Editing a minibinder against adenylyl-sulfate kinase

The target is a bacterial adenylyl-sulfate kinase.

Target sequence: MGQVYWITGLSGAGKTTIGKFFYEKLRRKYANTVFLDGDMLREVFGNDLGYSDADRRKCAMRYSNLCNLLQKQGIHVICCTISMFDSVRKWNREHIENYHEIYVKVSDKTLHDRDQKGLYSRYQNGEEKELAGFQVGIELPQNPDLILLNDGEKTPEEQADIILDNCCF

Starting binder sequence: NRQKRRIRQKREELQELIRVLQAIMASGNQSEEEQEMIRDILRELIRLLNKLARKQEALDEEDAEEEEEEQ

Modelled complex:
Amino acid sequence: MGQVYWITGLSGAGKTTIGKFFYEKLRRKYANTVFLDGDMLREVFGNDLGYSDADRRKCAMRYSNLCNLLQKQGIHVICCTISMFDSVRKWNREHIENYHEIYVKVSDKTLHDRDQKGLYSRYQNGEEKELAGFQVGIELPQNPDLILLNDGEKTPEEQADIILDNCCF
Amino acid sequence: NRQKRRIRQKREELQELIRVLQAIMASGNQSEEEQEMIRDILRELIRLLNKLARKQEALDEEDAEEEEEEQ
Repeated sequence: MGQVYWITGLSGAGKTTIGKFFYEKLRRKYANTVFLDGDMLREVFGNDLGYSDADRRKCAMRYSNLCNLLQKQGIHVICCTISMFDSVRKWNREHIENYHEIYVKVSDKTLHDRDQKGLYSRYQNGEEKELAGFQVGIELPQNPDLILLNDGEKTPEEQADIILDNCCF
Repeated sequence: NRQKRRIRQKREELQELIRVLQAIMASGNQSEEEQEMIRDILRELIRLLNKLARKQEALDEEDAEEEEEEQ
């Protein structure tokens, strides 16, 4: 059975960068390791879907099913996704045997300071009514296996080392 | 340059996922529904890989043009 590392966080939290450092470290030890990033996942699974709450849940469940298929085949999976839905995380815990839920957490100040593409500023000013990863229906992880505080005190590589130290043999 | 590195990394990650999925298909150790899912995923991954290859080619052409202008 493979290990599944579900690395979740809001847009701009740094999850993909941390995930890539972790992936490179893990695959040096275990050849059967794959990386699933959120942009790739959306392009593969989301072509027939919009951005409604129902469609985003459906898309996230497709990611979860792929992770489960791969881990049952002995593949280690690093999955970087927003997909912040309690129902999806519950399904993962119930169906994926070696599931590690990692929450990359940043403060509101850090999100504002990083304000990639101006999304958060436009949202707060009312110019954007719906933003992926910032909208109504975001259900923050309440009981993740690991929280990574990513407000600038640690490098992405140091964060990846924390995952290795806490979630790997 | 940083953009080129990101594209190369994504291409390598996609190539590894494709190899893994193809090996799973070859093993025959999955249901018919799982096989159909894997075939659909492989089609989309190959499409994405080709898209990234074209993007890499465009960036390489820009560098060649810049080198000619510097002469």

All structures and outcomes here come from computer predictions, and none has been measured in a laboratory.

1. The edit I38K, in the binder's second helix, is predicted to make binding far weaker than in the starting design. Binder I38 rests against target L69, whereas the mutant cannot be placed on the target with any certainty. A likely reason is the cost of putting a charged group in a hydrophobic contact. The starting design remains the best design so far.

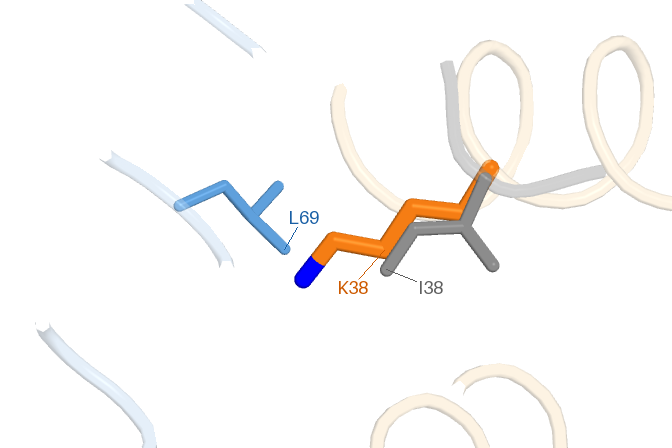
I38K overlaid on the earlier design's pose, with the old side chain in gray, the new one in orange and target L69 in blue. These views use one predicted model apiece and draw its polar contacts as dashes; the text follows the consensus of the predictions, so the two can differ.

2. With K10M, in the first helix, the design is predicted to bind more tightly. The lysine only grazes target D37 and D39, while the methionine settles against target M40, and binder R6 gains a salt bridge to target D39. A flexible nonpolar side chain seems more useful here than a poorly paired charge. K10M is carried forward in the new best design so far.

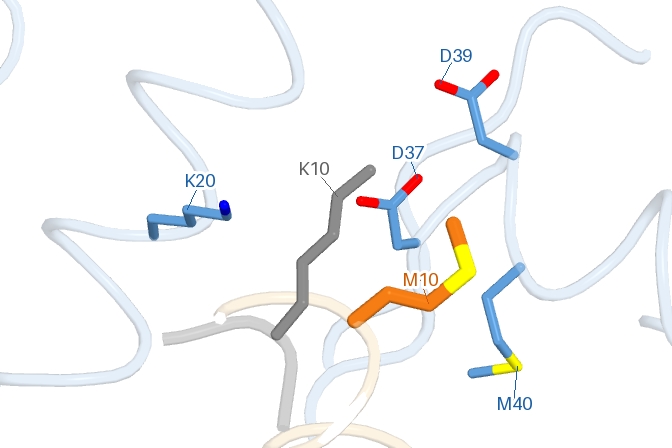
K10M with target K20, D37, D39 and M40.

3. This mutant combines R19N in the first helix with E34L in the second, and is predicted to bind far more weakly than the best design so far. Binder position 19 has no stable partner before or after. Leucine at 34 still meets target L69 but cannot keep the glutamate's salt bridge to target K72. Binder E16 gains a salt bridge to target R27, but binder N29 and M37 lose their contacts with target Q73 and N65, respectively. The missing bridge to K72 is a plausible cause, though the two edits are not separated. Both are dropped.

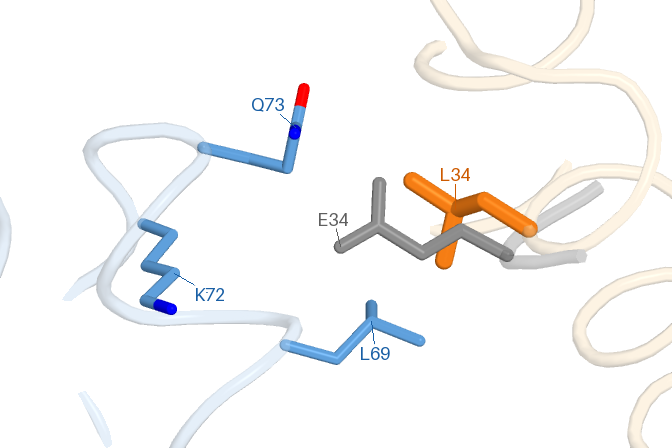
E34L with target L69, K72 and Q73.

4. Much weaker binding is predicted for Q30R, in the loop between the binder's helices. The glutamine lightly touches target Q73, and the arginine finds no lasting partner. Nearby, binder E34 loses both its packing against target L69 and its salt bridge to target K72. The added positive charge may disturb that pairing, so the effect could be indirect. Q30 stays.

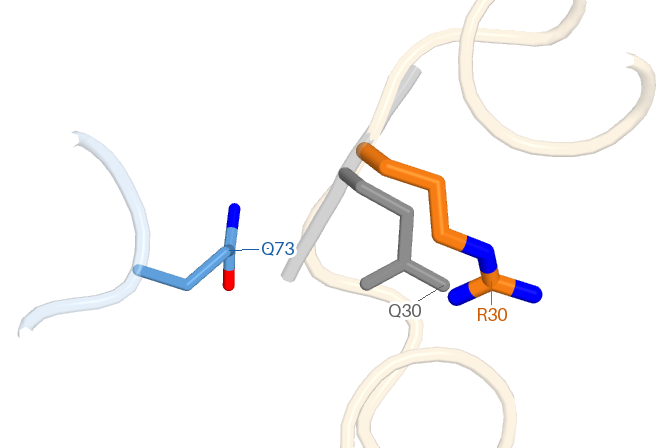
Q30R with target Q73.

5. I41T, in the second helix, leaves predicted binding about the same. The isoleucine lies against target F45, while the smaller, more polar threonine only brushes target V44 and F45. Binder L17 gains packing against target V34, which may offset the loss. The edit is not kept.

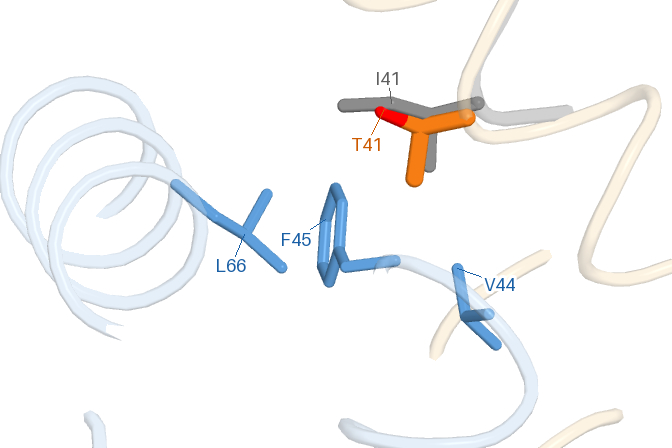
I41T with target V44, F45 and L66.

6. Together, E13W in the first helix and N29L in the connecting loop give a mutant predicted to bind far more weakly. Binder E13 has a salt bridge to target K20 and rests on target F35, though it sits near the like charge of target D37. Tryptophan instead hydrogen-bonds to the backbone of F35 and lies against target L36 and M40. At binder position 29, the backbone hydrogen bond to target Q73 disappears. Binder L14 also comes away from target M40, and binder V20 from target I75. The new contacts apparently fail to repay these losses, but either edit could be responsible, and neither is retained.

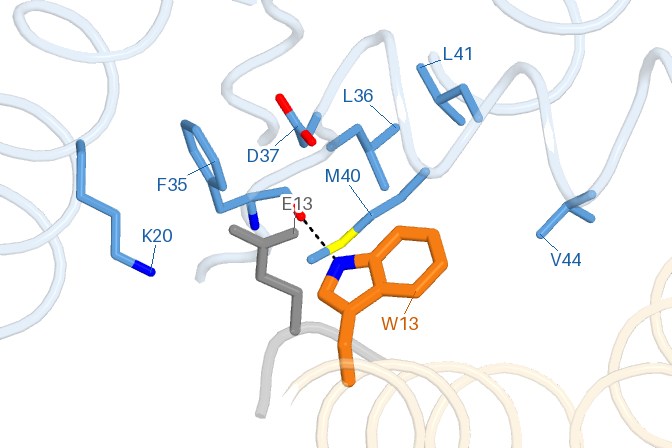
E13W with target residues including K20, F35, L36, D37 and M40.

7. The pair E16Y, in the first helix, and Q30Y, in the loop, weakens predicted binding. Binder E16 skims target Y23, A31, T33 and V34, whereas tyrosine there hydrogen-bonds to the backbone of A31 and packs against V34. Binder position 30 stays in faint contact with target Q73. These contacts do not explain the decline, and the pair is set aside.

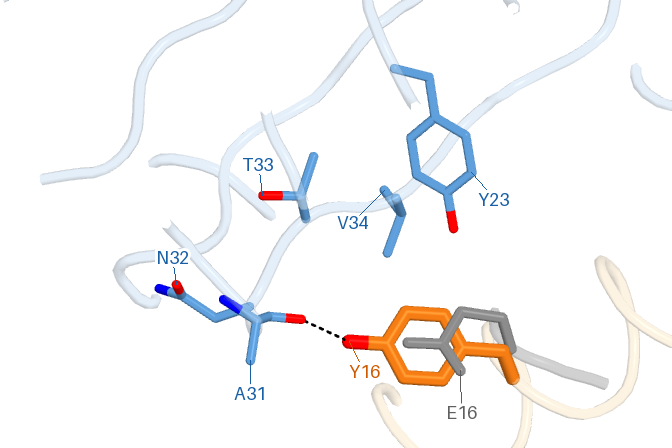
E16Y with target Y23, A31, N32, T33 and V34.

8. For Q9E, in the first helix, predicted binding is essentially unchanged. The glutamine has no consistent target contact, and the glutamate only just reaches target K20. The charges are complementary, but so glancing an approach probably adds little. Q9 is retained.

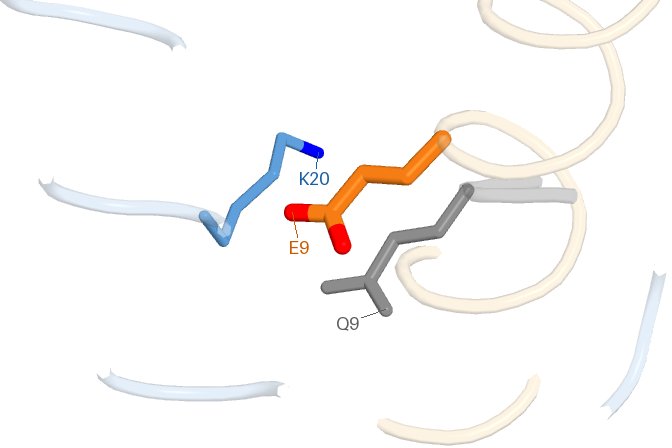
Q9E with target K20.

9. The second-helix mutant M37F is predicted to bind about as tightly as the best design so far. Methionine sits against target N65, L66 and L69, and the aromatic ring keeps these partners while also reaching target F45. Binder L17 gains contact with target V34, but the salt bridges from binder E13 to target K20 and from binder E34 to target K72 are lost. The gains and losses may cancel, and this mutant is not adopted.

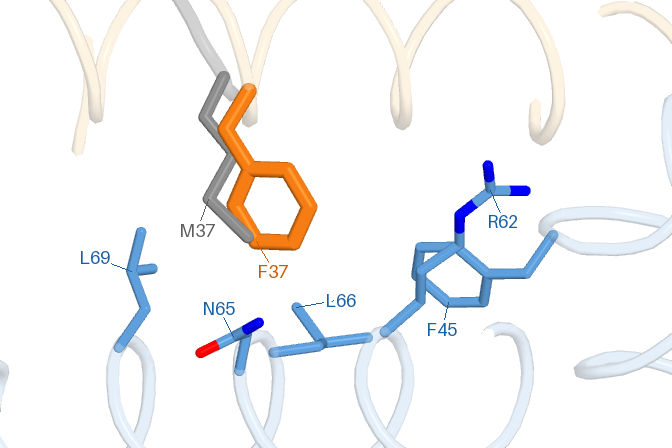
M37F with target F45, R62, N65, L66 and L69.

10. S27R, at the end of the first helix, makes little difference to predicted binding. Serine hardly reaches target Q73, while the longer arginine hydrogen-bonds to both its backbone and its side chain. Binder N29 trades its backbone hydrogen bond to Q73 for another hydrogen bond to the same residue, and binder E34 loses its salt bridge to target K72. The polar contacts seem rearranged with no net benefit, so S27 stays.

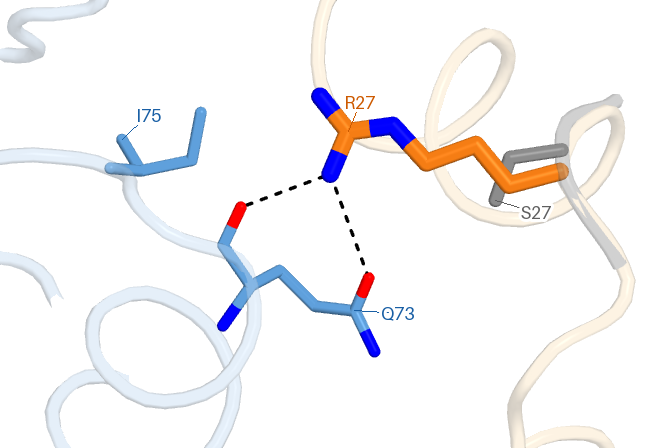
S27R with target Q73 and I75.

11. A large drop in predicted binding follows L21Y, in the first helix. The leucine makes only slight contact with target L69 and L70, yet with tyrosine no reliable bound arrangement emerges. The larger ring and its hydroxyl may not fit beside this nonpolar patch, or may upset the packing of the binder's own helices. Light contact need not mean spare room. The edit is discarded.

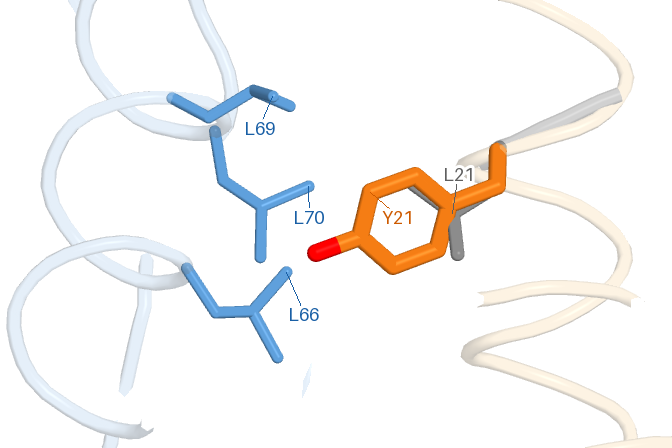
L21Y overlaid on the earlier design's pose, with target L66, L69 and L70.

12. With R19T, in the first helix, predicted binding holds level. Neither side chain engages the target steadily, although binder E16 gains a hydrogen bond to target Y23 and a salt bridge to target R27. That the arginine can be spared points toward E34L as the trouble in mutant 3, with the caution that threonine is not asparagine. R19T is not carried forward.

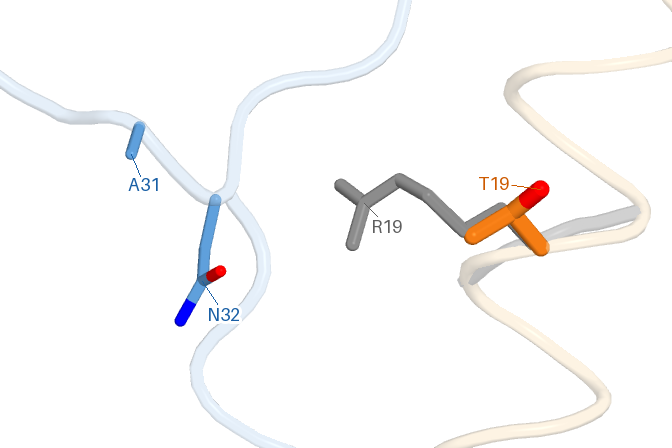
R19T with target A31 and N32.

13. The mutant carrying I38F, in the second helix, is predicted to bind more weakly. Phenylalanine keeps the isoleucine's contact with target L69 and extends to target Q73. Binder Q30 gains a hydrogen bond to Q73, and binder L17 meets target V34. However, binder N29 loses its backbone hydrogen bond to Q73, binder E34 its salt bridge to target K72, and binder M37 its packing against target N65. The ring probably crowds its neighbors, though it is tolerated better than lysine. I38 stays.

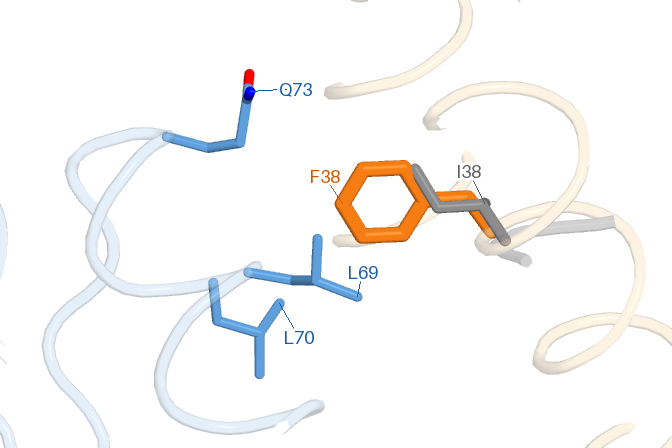
I38F with target L69, L70 and Q73.

14. Combining M37F and L45A, both in the second helix, gives a design predicted to bind more tightly. Binder F37 again adds target F45 to the methionine's partners, target N65, L66 and L69. Binder L45 presses on target V44, which the alanine scarcely touches. Binder I41 now packs against target V44 and L66, and binder R19 hydrogen-bonds to target N32. The salt bridges from binder R6 to target D39 and from binder E13 to target K20 go, as does E13's unfavorable closeness to target D37. Since M37F alone changes little, L45A matters in this pairing, perhaps by letting the helix settle closer. Whether it would help alone is untested. Both edits join K10M in the best design so far.

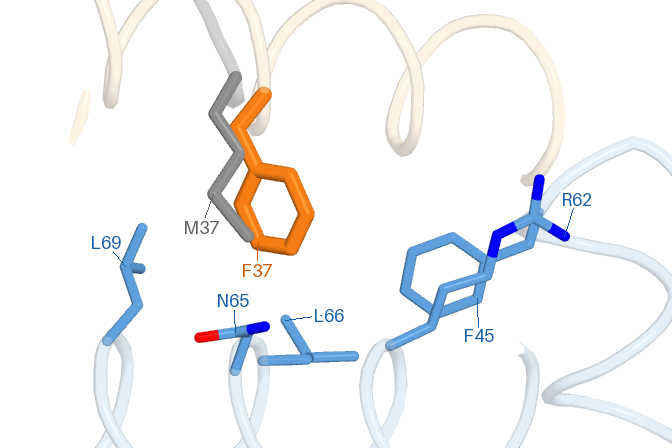
M37F with target F45, R62, N65, L66 and L69.

15. Against this new baseline, the loop edit Q30E has no appreciable effect on predicted binding. The glutamine's faint contact with target Q73 vanishes, along with binder N29's backbone hydrogen bond to that residue. A negative charge seems easier to accommodate here than the positive one in mutant 4, although the parent designs differ. The edit is not kept.

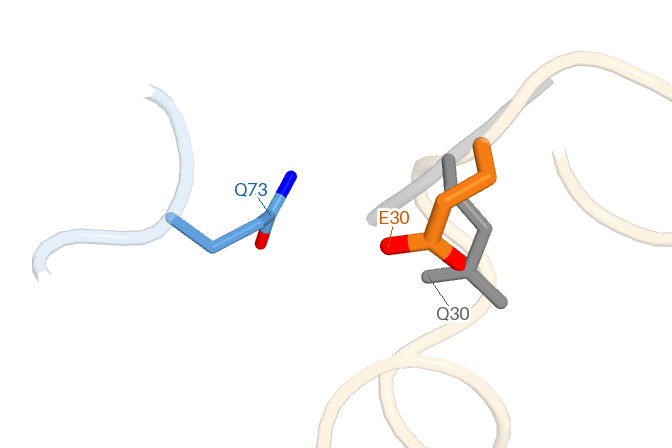
Q30E with target Q73.

16. A58R in the second helix and Q71N at the binder's C-terminus together leave predicted binding much as it was. Neither position has a lasting contact with the target before or after, which fits the lack of effect. Neither edit is adopted.

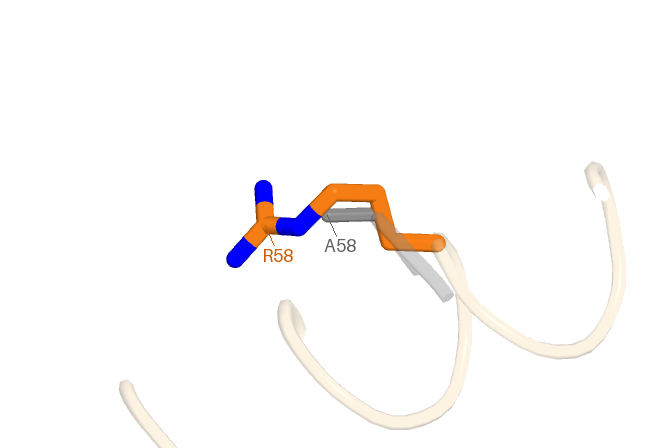
A58R, with no target residue near enough to be drawn.

17. Similar binding is predicted when Q9E in the first helix is paired with Q30E in the loop. In the best design so far, binder Q9 hydrogen-bonds to target K20, and glutamate turns this into a salt bridge. Binder E30 again has no stable partner, and binder N29 loses its backbone hydrogen bond to target Q73. As Q30E alone is neutral, the salt bridge seems worth about as much as the hydrogen bond it replaces. Both edits are left out.

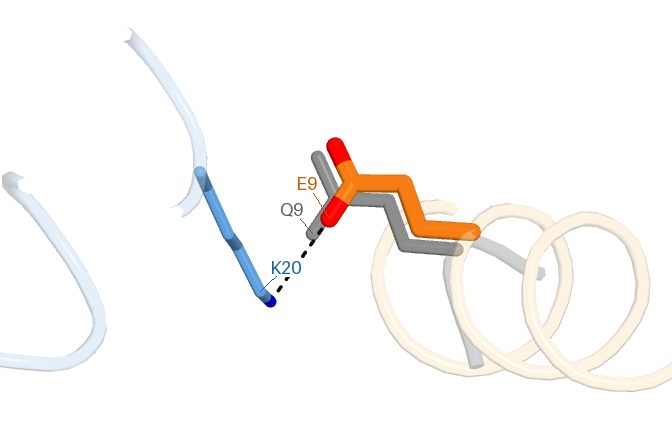
Q9E with target K20.

18. S27R, at the end of the first helix and now alongside F37 and A45, again yields no clear change in predicted binding. Arginine replaces the serine's light touch on target Q73 with hydrogen bonds to its backbone and side chain, and binder N29 again switches how it bonds to Q73. Binder E34 keeps its salt bridge this time, which suggests that the extra bonds to Q73 simply add little. The edit is not retained.

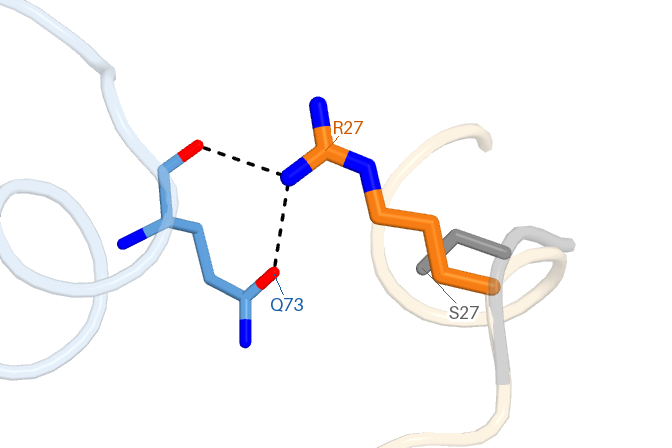
S27R with target Q73.

19. With Q9E in the first helix and I38T in the second, the mutant is predicted to bind about as well as the best design so far. Binder position 9 again exchanges a hydrogen bond for a salt bridge with target K20. Threonine at 38 only grazes target L69, where isoleucine packs, and binder E34 and I41 lose their packing against target L69 and L66, respectively. Position 38 appears to tolerate a small neutral side chain better than a bulky or positive one, though Q9E could be masking a cost. Neither edit is kept.

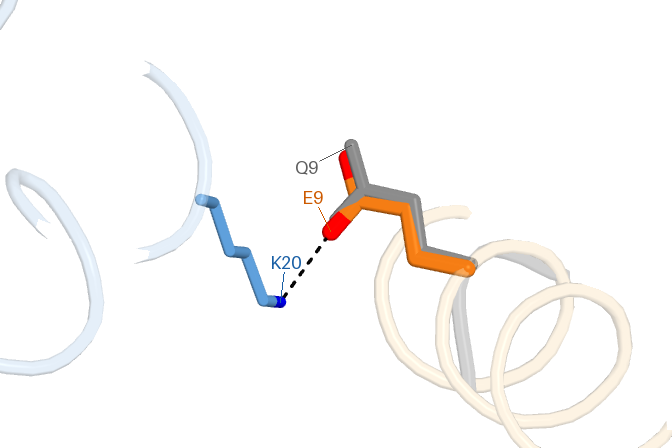
Q9E with target K20.

The best design overall is mutant 14, which carries K10M, M37F and L45A. It is predicted to bind more tightly than the starting design, and its interface is modelled with confidence.

Final binder sequence: NRQKRRIRQMREELQELIRVLQAIMASGNQSEEEQEFIRDILREAIRLLNKLARKQEALDEEDAEEEEEEQ

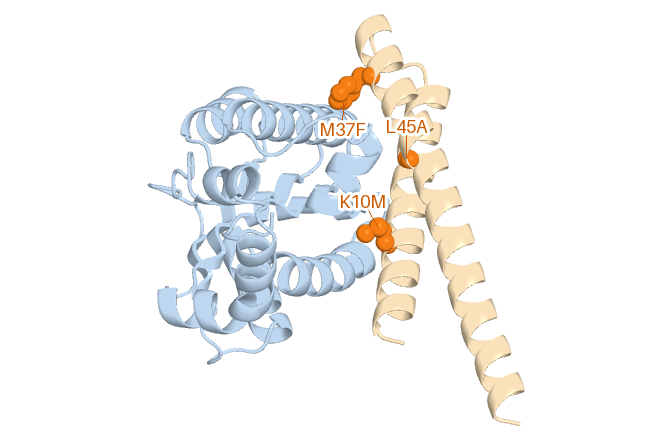
The whole final complex, with the target in pale blue, the binder in pale orange and the side chains changed by K10M, M37F and L45A as orange spheres.

For this target, the predictions favor a binder with a closely fitted nonpolar face spread over two helices. On the first, binder L14, L17 and V20 cover target M40, L36, V34 and I75, and methionine is preferred to lysine at binder position 10. On the second, binder F37, I38 and I41 cover target V44, F45, L66 and L69. The aromatic ring at 37 is favored when paired with a small alanine at 45, and threonine appears tolerable at 38 or 41.

Around that face, the predictions favor keeping polar partners: binder E34 for target K72, binder K51 for target E43, glutamine or glutamate at binder position 9 for target K20, and the binder's N29 loop beside target Q73. Extra hydrogen bonds to Q73 bring no computed gain. On the binder, the predictions disfavor lysine or phenylalanine at 38, tyrosine at 21 and arginine at 30, as well as the pairs R19N with E34L, E13W with N29L, and E16Y with Q30Y. Added bulk is best judged by the neighboring contacts it preserves as well as by the new ones it makes.